The target is a phage tail assembly protein from Actinomycetes.

Target sequence: MAENIEVEPLGEHDYLVRARYPEGVAESRFRAGPNLLEQLGASPADEQRLVEHSASYLLAHQPVIDLPPMVDLEDLAAVYDGYLAEMRKAMTGP

Starting antibody Fv, with heavy (HC) and light (LC) chains each numbered sequentially: VH: EVTLKESGPALVKPTQTLTLTCTFSGFSLSDFFTIVGWIRQPPGKALEWLANIYDNDHKNYNPSLKNRLTISKDTSKNQVVLTMTNMDPVDTATYYCARGWLVLISVWGQGTMVTVSS VL: DIQMTQSPSSLSASVGDRVTITCLASEDISKKLAWYQQKPGKAPKLLIYAAKFLESGVPSRFSGSGSGTDYTLTISSLQPEDFATYYCQQYGSYPRTFGGGTKVEIK

Folding the sequences together gives this model.
């Protein structure tokens, strides 16, 4: 689902997300706070997968070039109920 | 290029309602994850956050002013409106609107000075 | 509400000096901290977000650090255009709150 998206852990809940587009690669840093995993009923082992799904969610709603240099996933969860619903679905399965 | 401009009365009498309009360009409040907020600064004093509104119409208000503030948007006109009731001389300040992404404000308008006096 | 205690409230420095400004949050804000520069009669300008990342176009002499409740803005070699008032602002919870400001003046 995120064929043009690469995720690299940076430590301390930070991840480098690289999104490929025709003219190059956009980079963004994602922060996955530990409270978000708990809110989703997911384990710490699932954190990178959460970041991958989150990047896909953002890029489904905006162009790659508009991706901000820093994204905190707890902020997405706090404001956008559609995001939490999609992540619960992705992280907990049927 | 993102720009924002505040407009509204420069002089308001005590007890009147202040209405400020932020007109912006270079983005739309239909753009996902977009936020517009209002911040004020009394002369020579620190900045105080007032309110913000998101693209999905989610709103937050400063609780110290909660019963006095209303924020709304008109996406088709690229405008955000702040209303503040029962103005008092202590509300004299420069009022800024500002644009951000998610929770972070990054681009500010030039500000408009509002004086509250008889 | 999260209180932001900024220090010092003012300082005098010479061109070339290293300047350090601190901001203390009353609760953990998880690095959700911004630094703004404001010159007289102008709107604030974002310098640093997420405690340590420079906004586009901000000179590399500006840096930010910190975690939890303690945060620092450093200007490694003060330039004439850096004389301004600096504000920290937390965006970890609502209401958003600012520090009281640090006025940096020419010595």
């Amino acid at each position: 689902m995120a064929e043009n998206i690469e995720v690299e852990p940076l430590g301390e809940h930070d991840y480098l997300v690289r999104a490929r587009y025709p003219e190059g690669v956009a980079e963004s840093r994602f922060r996955a706070g530990p409270n978000l995993l708990e809110q989703l009923g997911a384990s710490p082992a699932d954190e990178q997968r959460l970041v991958e799904h989150s990047a896909s969610y953002l890029l489904a709603h905006q162009p790659v070039i508009d991706l901000p240099p820093m994204v905190d996933l707890e902020d997405l969860a706090a404001v956008y109920d559609g995001y939490l619903a999609e992540m619960r679905k992705a992280m907990t399965g049927p | 290029e993102v720009t924002l401009k505040e407009s509204g009365p420069a002089l308001v009498k005590p007890t009147q309602t202040l209405t400020l309009t932020c007109t912006f360009s270079g983005f739309s409040l239909s753009d996902f994850f977009t936020i517009v907020g209002w911040i004020r600064q009394p002369p020579g004093k620190a900045l105080e956050w007032l309110a913000n509104i998101y693209d999905n119409d989610h709103k937050n208000y400063n609780p110290s002013l909660k019963n006095r503030l209303t924020i709304s948007k008109d996406t088709s006109k690229n405008q955000v409106v702040l209303t503040m009731t029962n103005m008092d001389p202590v509300d004299t300040a420069t009022y800024y609107c500002a644009r951000g992404w998610l929770v972070l404000i990054s681009v500010w308008g030039q500000g408009t000075m509002v004086t509250v006096s008889s | 509400d999260i209180q932001m205690t900024q220090s010092p409230s003012s300082l005098s420095a010479s061109v070339g000096d290293r300047v350090t400004i601190t901001c203390l949050a009353s609760e953990d804000i998880s690095k959700k901290l911004a630094w703004y520069q404001q010159k007289p009669g102008k709107a604030p300008k974002l310098l640093i977000y997420a405690a340590k990342f420079l906004e586009s176009g901000v000179p590399s002499r500006f840096s930010g650090s910190g975690s939890g409740t303690d945060y620092t803005l450093t200007i490694s070699s003060l330039q004439p255009e850096d004389f301004a008032t600096y504000y920290c602002q937390q965006y970890g919870s609502y209401p958003r709150t600012f520090g009281g400001g640090t006025k940096v003046e020419i010595k």

All structures and outcomes here come from computation, not from experiment.

Are HC T34L in CDR-H1 and HC L102K in CDR-H3 together expected to increase affinity for the target?

Result: No; a decrease is expected, and the start remains the working design. HC T34 grazes target Y80, and HC L102 rests against target L76 and Y80, but the variant cannot be placed reliably. A charge beside those hydrophobic residues may be costly, though neither swap is tested alone.

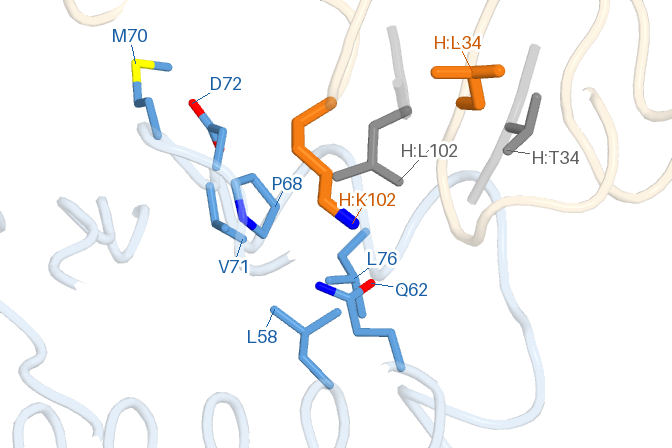
HC T34L and L102K, with old side chains gray, new ones orange, and target residues including L58, V71 and L76 blue. Dashes in these pictures mark polar contacts in a single prediction; the description keeps to bonds found in a majority of the models.

Does HC H58K, in CDR-H2, tend to improve or spoil predicted binding?

Result: It improves it greatly, and the swap enters the working design. Histidine only brushes target V79, while lysine brushes both A78 and V79. Elsewhere, LC K31 loses its packing against target R31. These small changes do not explain so large a gain.

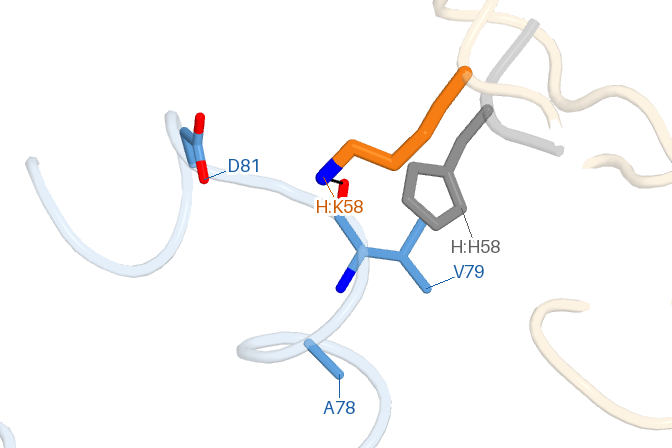
HC H58K with target A78, V79 and D81.

Weaker or stronger in prediction: the design with HC Y54N in CDR-H2?

Result: Much weaker, so tyrosine stays. Its ring lies against target V79, which asparagine scarcely reaches. Despite some new packing elsewhere, HC N56 loses its hydrogen bond to the V79 backbone, and HC F33 leaves target H61 and Q62. A ring here probably covers the valine and steadies neighboring contacts.

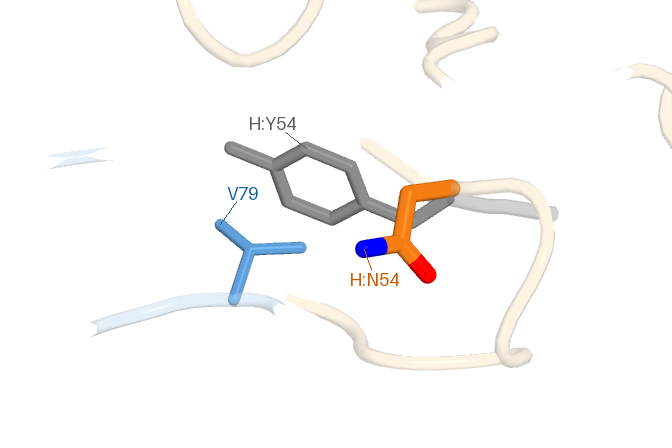
HC Y54N with target V79, the old binder overlaid on the new pose.

Should we expect higher affinity from HC F33T in CDR-H1 combined with HC N56T in CDR-H2?

Result: No; a large decrease is expected, and both are discarded. HC F33 touches target Y57, L58, H61, Q62, L76 and Y80, whereas threonine keeps only the packing and backbone hydrogen bond with Y80. HC T56 also still meets Y80 but lacks asparagine's bond to the target V79 backbone. The binder shifts as well, and the two swaps' effects cannot be separated.

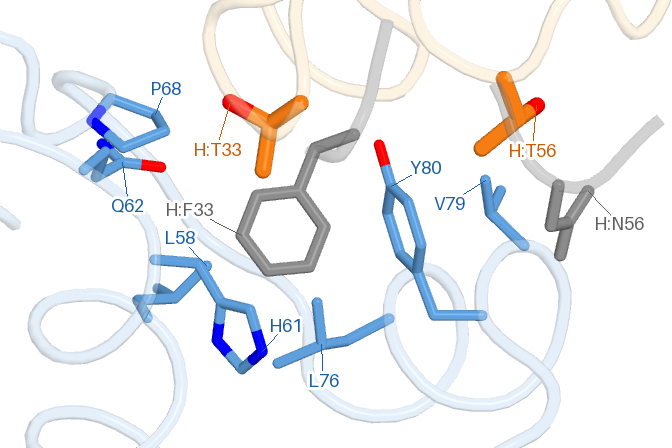
HC F33T and N56T with target L58, H61, L76, V79 and Y80.

Would you say HC F33G on its own improves or spoils modelled binding?

Result: It improves it, and glycine is carried forward. The ring's contacts vanish, but the backbone hydrogen bond to target Y80 survives. Neighboring HC F32 now reaches target Y57, L58 and L76, although LC K32 stops packing against target D72. Glycine plausibly gives the loop the room or flexibility to seat HC F32 on this hydrophobic patch.

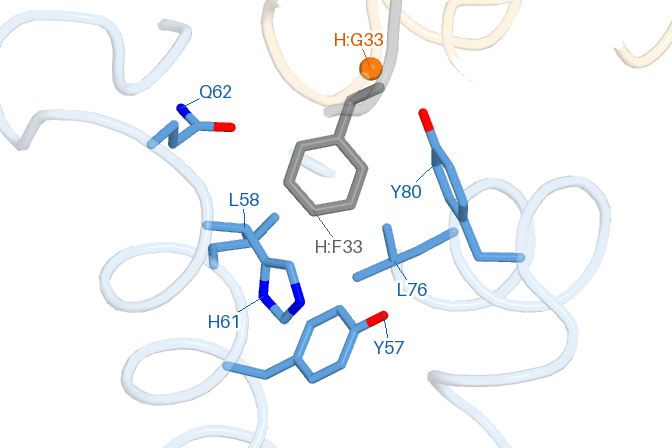
HC F33G with target Y57, L58, H61, L76 and Y80.

Weaker or stronger: what is predicted for HC N56D in CDR-H2?

Result: Weaker, so asparagine stays. Its amide hydrogen-bonds to the target V79 backbone and sits against Y80. Aspartate loses the bond and hardly meets Y80, probably because it cannot donate a hydrogen to a backbone carbonyl. A bond that HC K58 makes to the target A78 backbone in the working design also disappears.

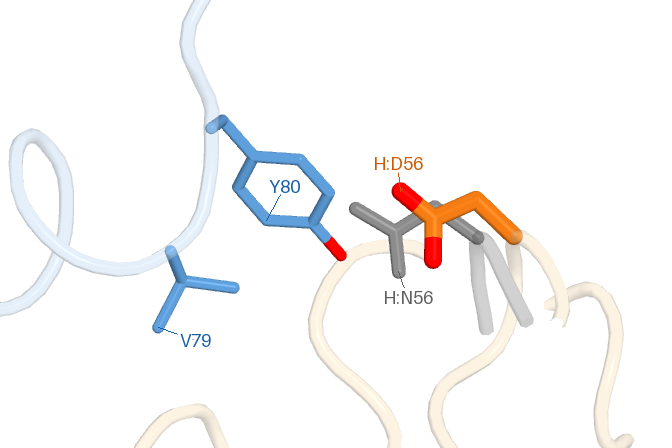
HC N56D with target V79 and Y80.

Is HC F32L, in CDR-H1, expected to raise affinity?

Result: No; a decrease is expected, and the working design stands. Phenylalanine spans target Y57, L58, H61, L76 and Y80, while leucine lets go of L58 and L76. Being hydrophobic seems insufficient here without the ring's breadth.

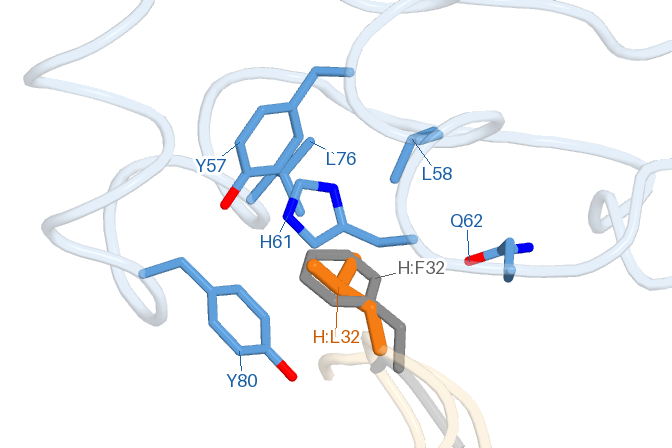
HC F32L with target Y57, L58, H61, L76 and Y80.

Can you tell whether HC G33R, in CDR-H1, helps or harms predicted binding?

Result: It harms it badly, so glycine remains. Arginine keeps the backbone bond to target Y80, adds hydrogen bonds to target Q62 and the D66 backbone, and leans on P68. However, HC W101 loses target L58 and V71. The long side chain may crowd the tryptophan, trading valuable hydrophobic packing for less useful polar contacts.

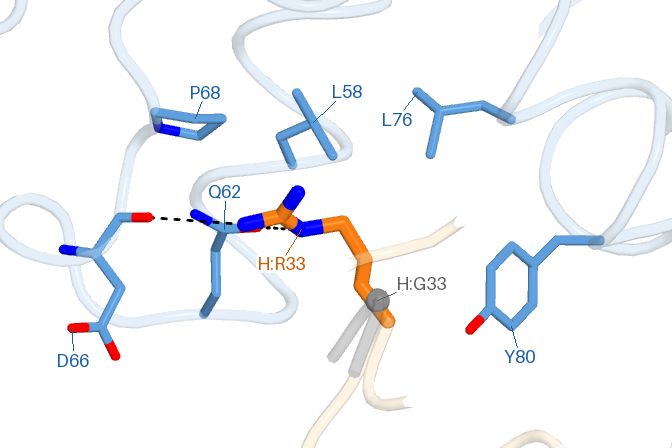
HC G33R with target L58, Q62, D66, P68 and Y80.

Weaker or stronger, as modelled: the design with HC F32M in CDR-H1 and HC Y54W in CDR-H2?

Result: Much weaker, and neither is kept. Methionine retains most of phenylalanine's partners but misses target L76, while tryptophan covers target V79 as tyrosine does. CDR-H3 contacts also change: HC W101 exchanges target L58 and V71 for P69, and HC L102 exchanges target L76 for V71. Uncovering L76 may matter, but either swap could be responsible.

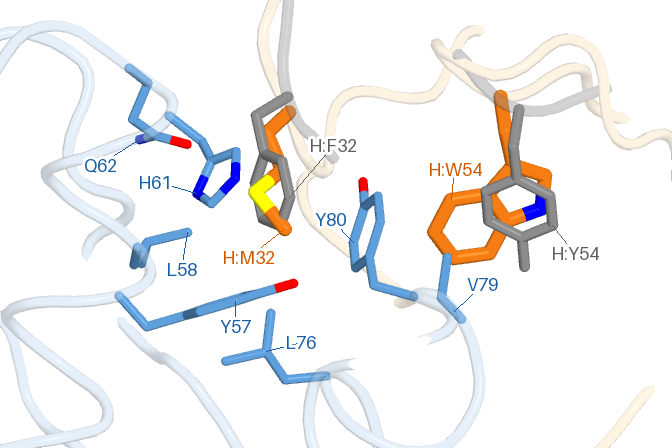
HC F32M and Y54W with target Y57, L58, L76, V79 and Y80.

Do we expect LC F53M, in CDR-L2, to increase affinity?

Result: No; little change is expected, and phenylalanine stays. Its ring lies against target R29 and M70, which methionine only skims, and LC K52 now comes near the similarly charged R29. Close packing at this spot apparently contributes little.

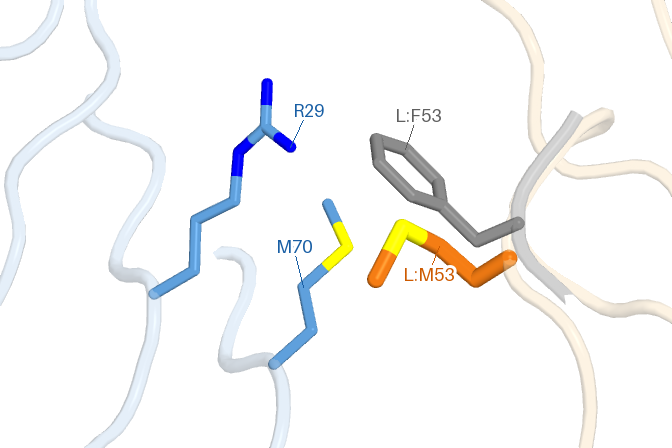
LC F53M with target R29 and M70.

Does pairing HC Y54F in CDR-H2 with HC W101M in CDR-H3 tend to improve or spoil computed binding?

Result: It spoils it severely, and the working design is unchanged. HC F54 preserves the contact with target V79. HC W101 spans target L58, P68 and V71, but methionine holds only P68, and HC L102 loses target D75 and V79. Losing the broad indole is a plausible cause, though the missing tyrosine hydroxyl cannot be excluded.

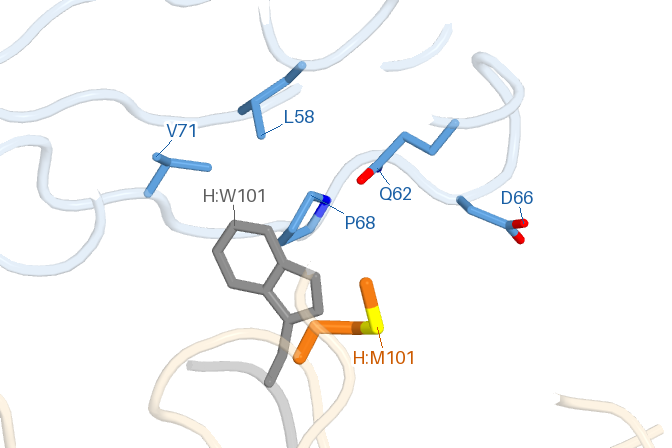
HC W101M with target L58, P68 and V71.

Is predicted binding weaker or stronger with the framework swap LC Y49R?

Result: Neither, so tyrosine is retained. Both side chains rest against target M70, suggesting that arginine's long hydrocarbon stem can stand in for the ring.

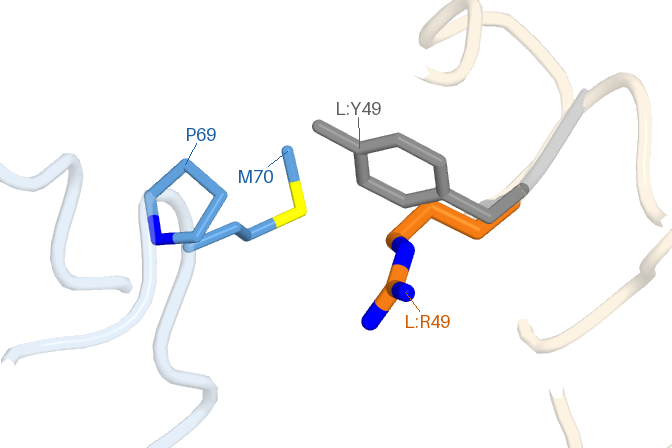
LC Y49R with target P69 and M70.

Is an affinity gain expected from HC D55F in CDR-H2?

Result: No; a large loss is expected, and aspartate stays. It both touches and hydrogen-bonds to target Y80, whereas phenylalanine only touches it. HC F32 also loses target Y57, L58 and L76. The hydrogen bond may hold Y80 in an arrangement that supports the surrounding packing.

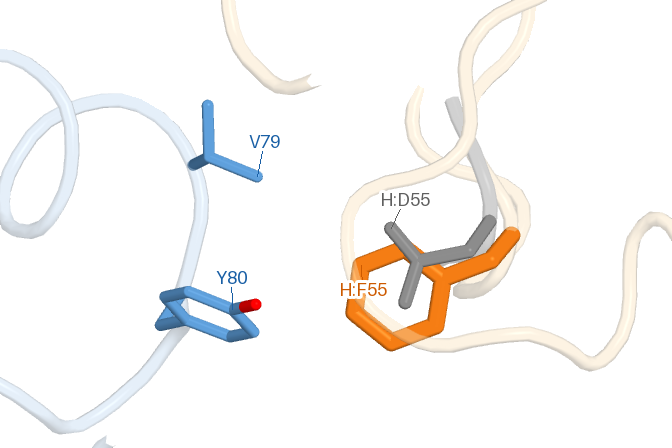
HC D55F with target V79 and Y80.

Would HC F32Q, in CDR-H1, improve or spoil predicted binding?

Result: It spoils it greatly and is discarded. Phenylalanine covers target Y57, L58, H61, L76 and Y80, but glutamine yields no dependable structure from which to read contacts. A polar amide presumably suits this largely hydrophobic patch poorly.

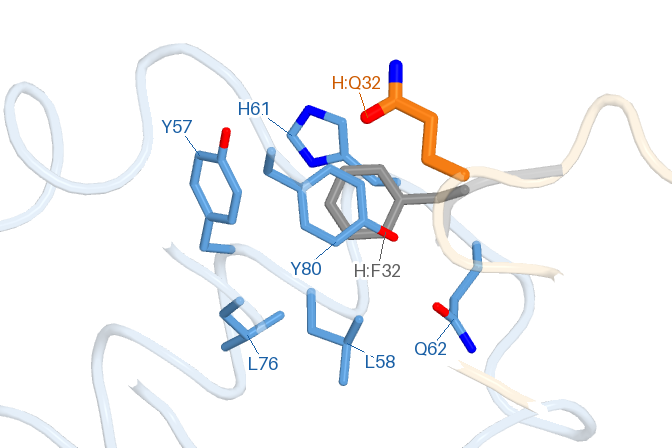
HC F32Q with target Y57, L58, H61, L76 and Y80.

Weaker or stronger in prediction: the design with HC Y54H in CDR-H2 and LC K52E in CDR-L2?

Result: Stronger, and both join the working design. Histidine keeps a ring against target V79. LC K52 has no steady partner, while glutamate forms a salt bridge with target R31. LC K32 also gains a salt bridge with target E74, although LC K31 now sits near the similarly charged R31. The charge reversal is an appealing explanation, but neither swap is isolated.

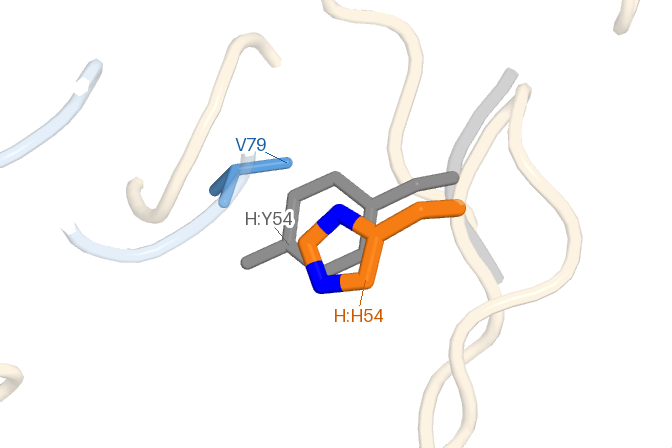
HC Y54H with target V79.

The best design overall carries HC F33G, Y54H and H58K with LC K52E. Its interface is modelled with confidence, and it is predicted to bind far better than the start.

Final sequence: VH: EVTLKESGPALVKPTQTLTLTCTFSGFSLSDFGTIVGWIRQPPGKALEWLANIHDNDKKNYNPSLKNRLTISKDTSKNQVVLTMTNMDPVDTATYYCARGWLVLISVWGQGTMVTVSS VL: DIQMTQSPSSLSASVGDRVTITCLASEDISKKLAWYQQKPGKAPKLLIYAAEFLESGVPSRFSGSGSGTDYTLTISSLQPEDFATYYCQQYGSYPRTFGGGTKVEIK

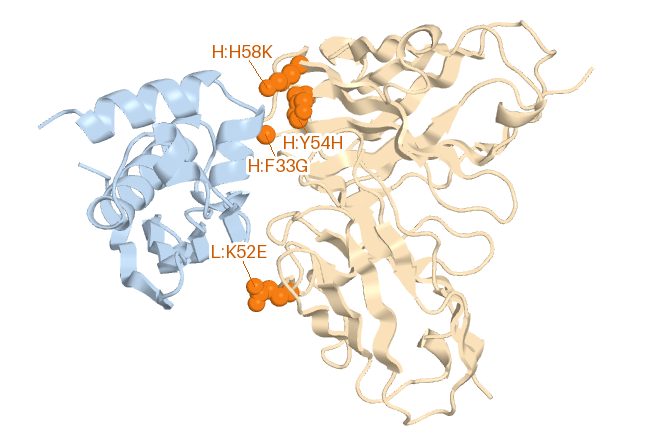
The whole final complex, with the target pale blue, the binder pale orange, and side chains that differ from the start as orange spheres.

What, then, does this target want from a binder? The predictions favor broad hydrophobic side chains on its largely helical patch: phenylalanine at HC 32 across target Y57, L58, H61, L76 and Y80 and, on the weaker evidence of paired swaps, tryptophan at HC 101 and leucine at HC 102. Glycine at HC 33 appears to give the rings room.

Around target A78, V79 and Y80, they favor a tyrosine or histidine ring at HC 54 and hydrogen bonds from HC D55, N56 and K58. Complementary charges accompany this core, with LC K32 facing target D72, E74 and D75, and LC E52 facing target R31. LC 49 and 53 tolerate the swaps tried.

The predictions argue against leucine or glutamine at HC 32, arginine at HC 33, asparagine at HC 54, and swaps that give up the hydrogen bonds at HC 55 or 56.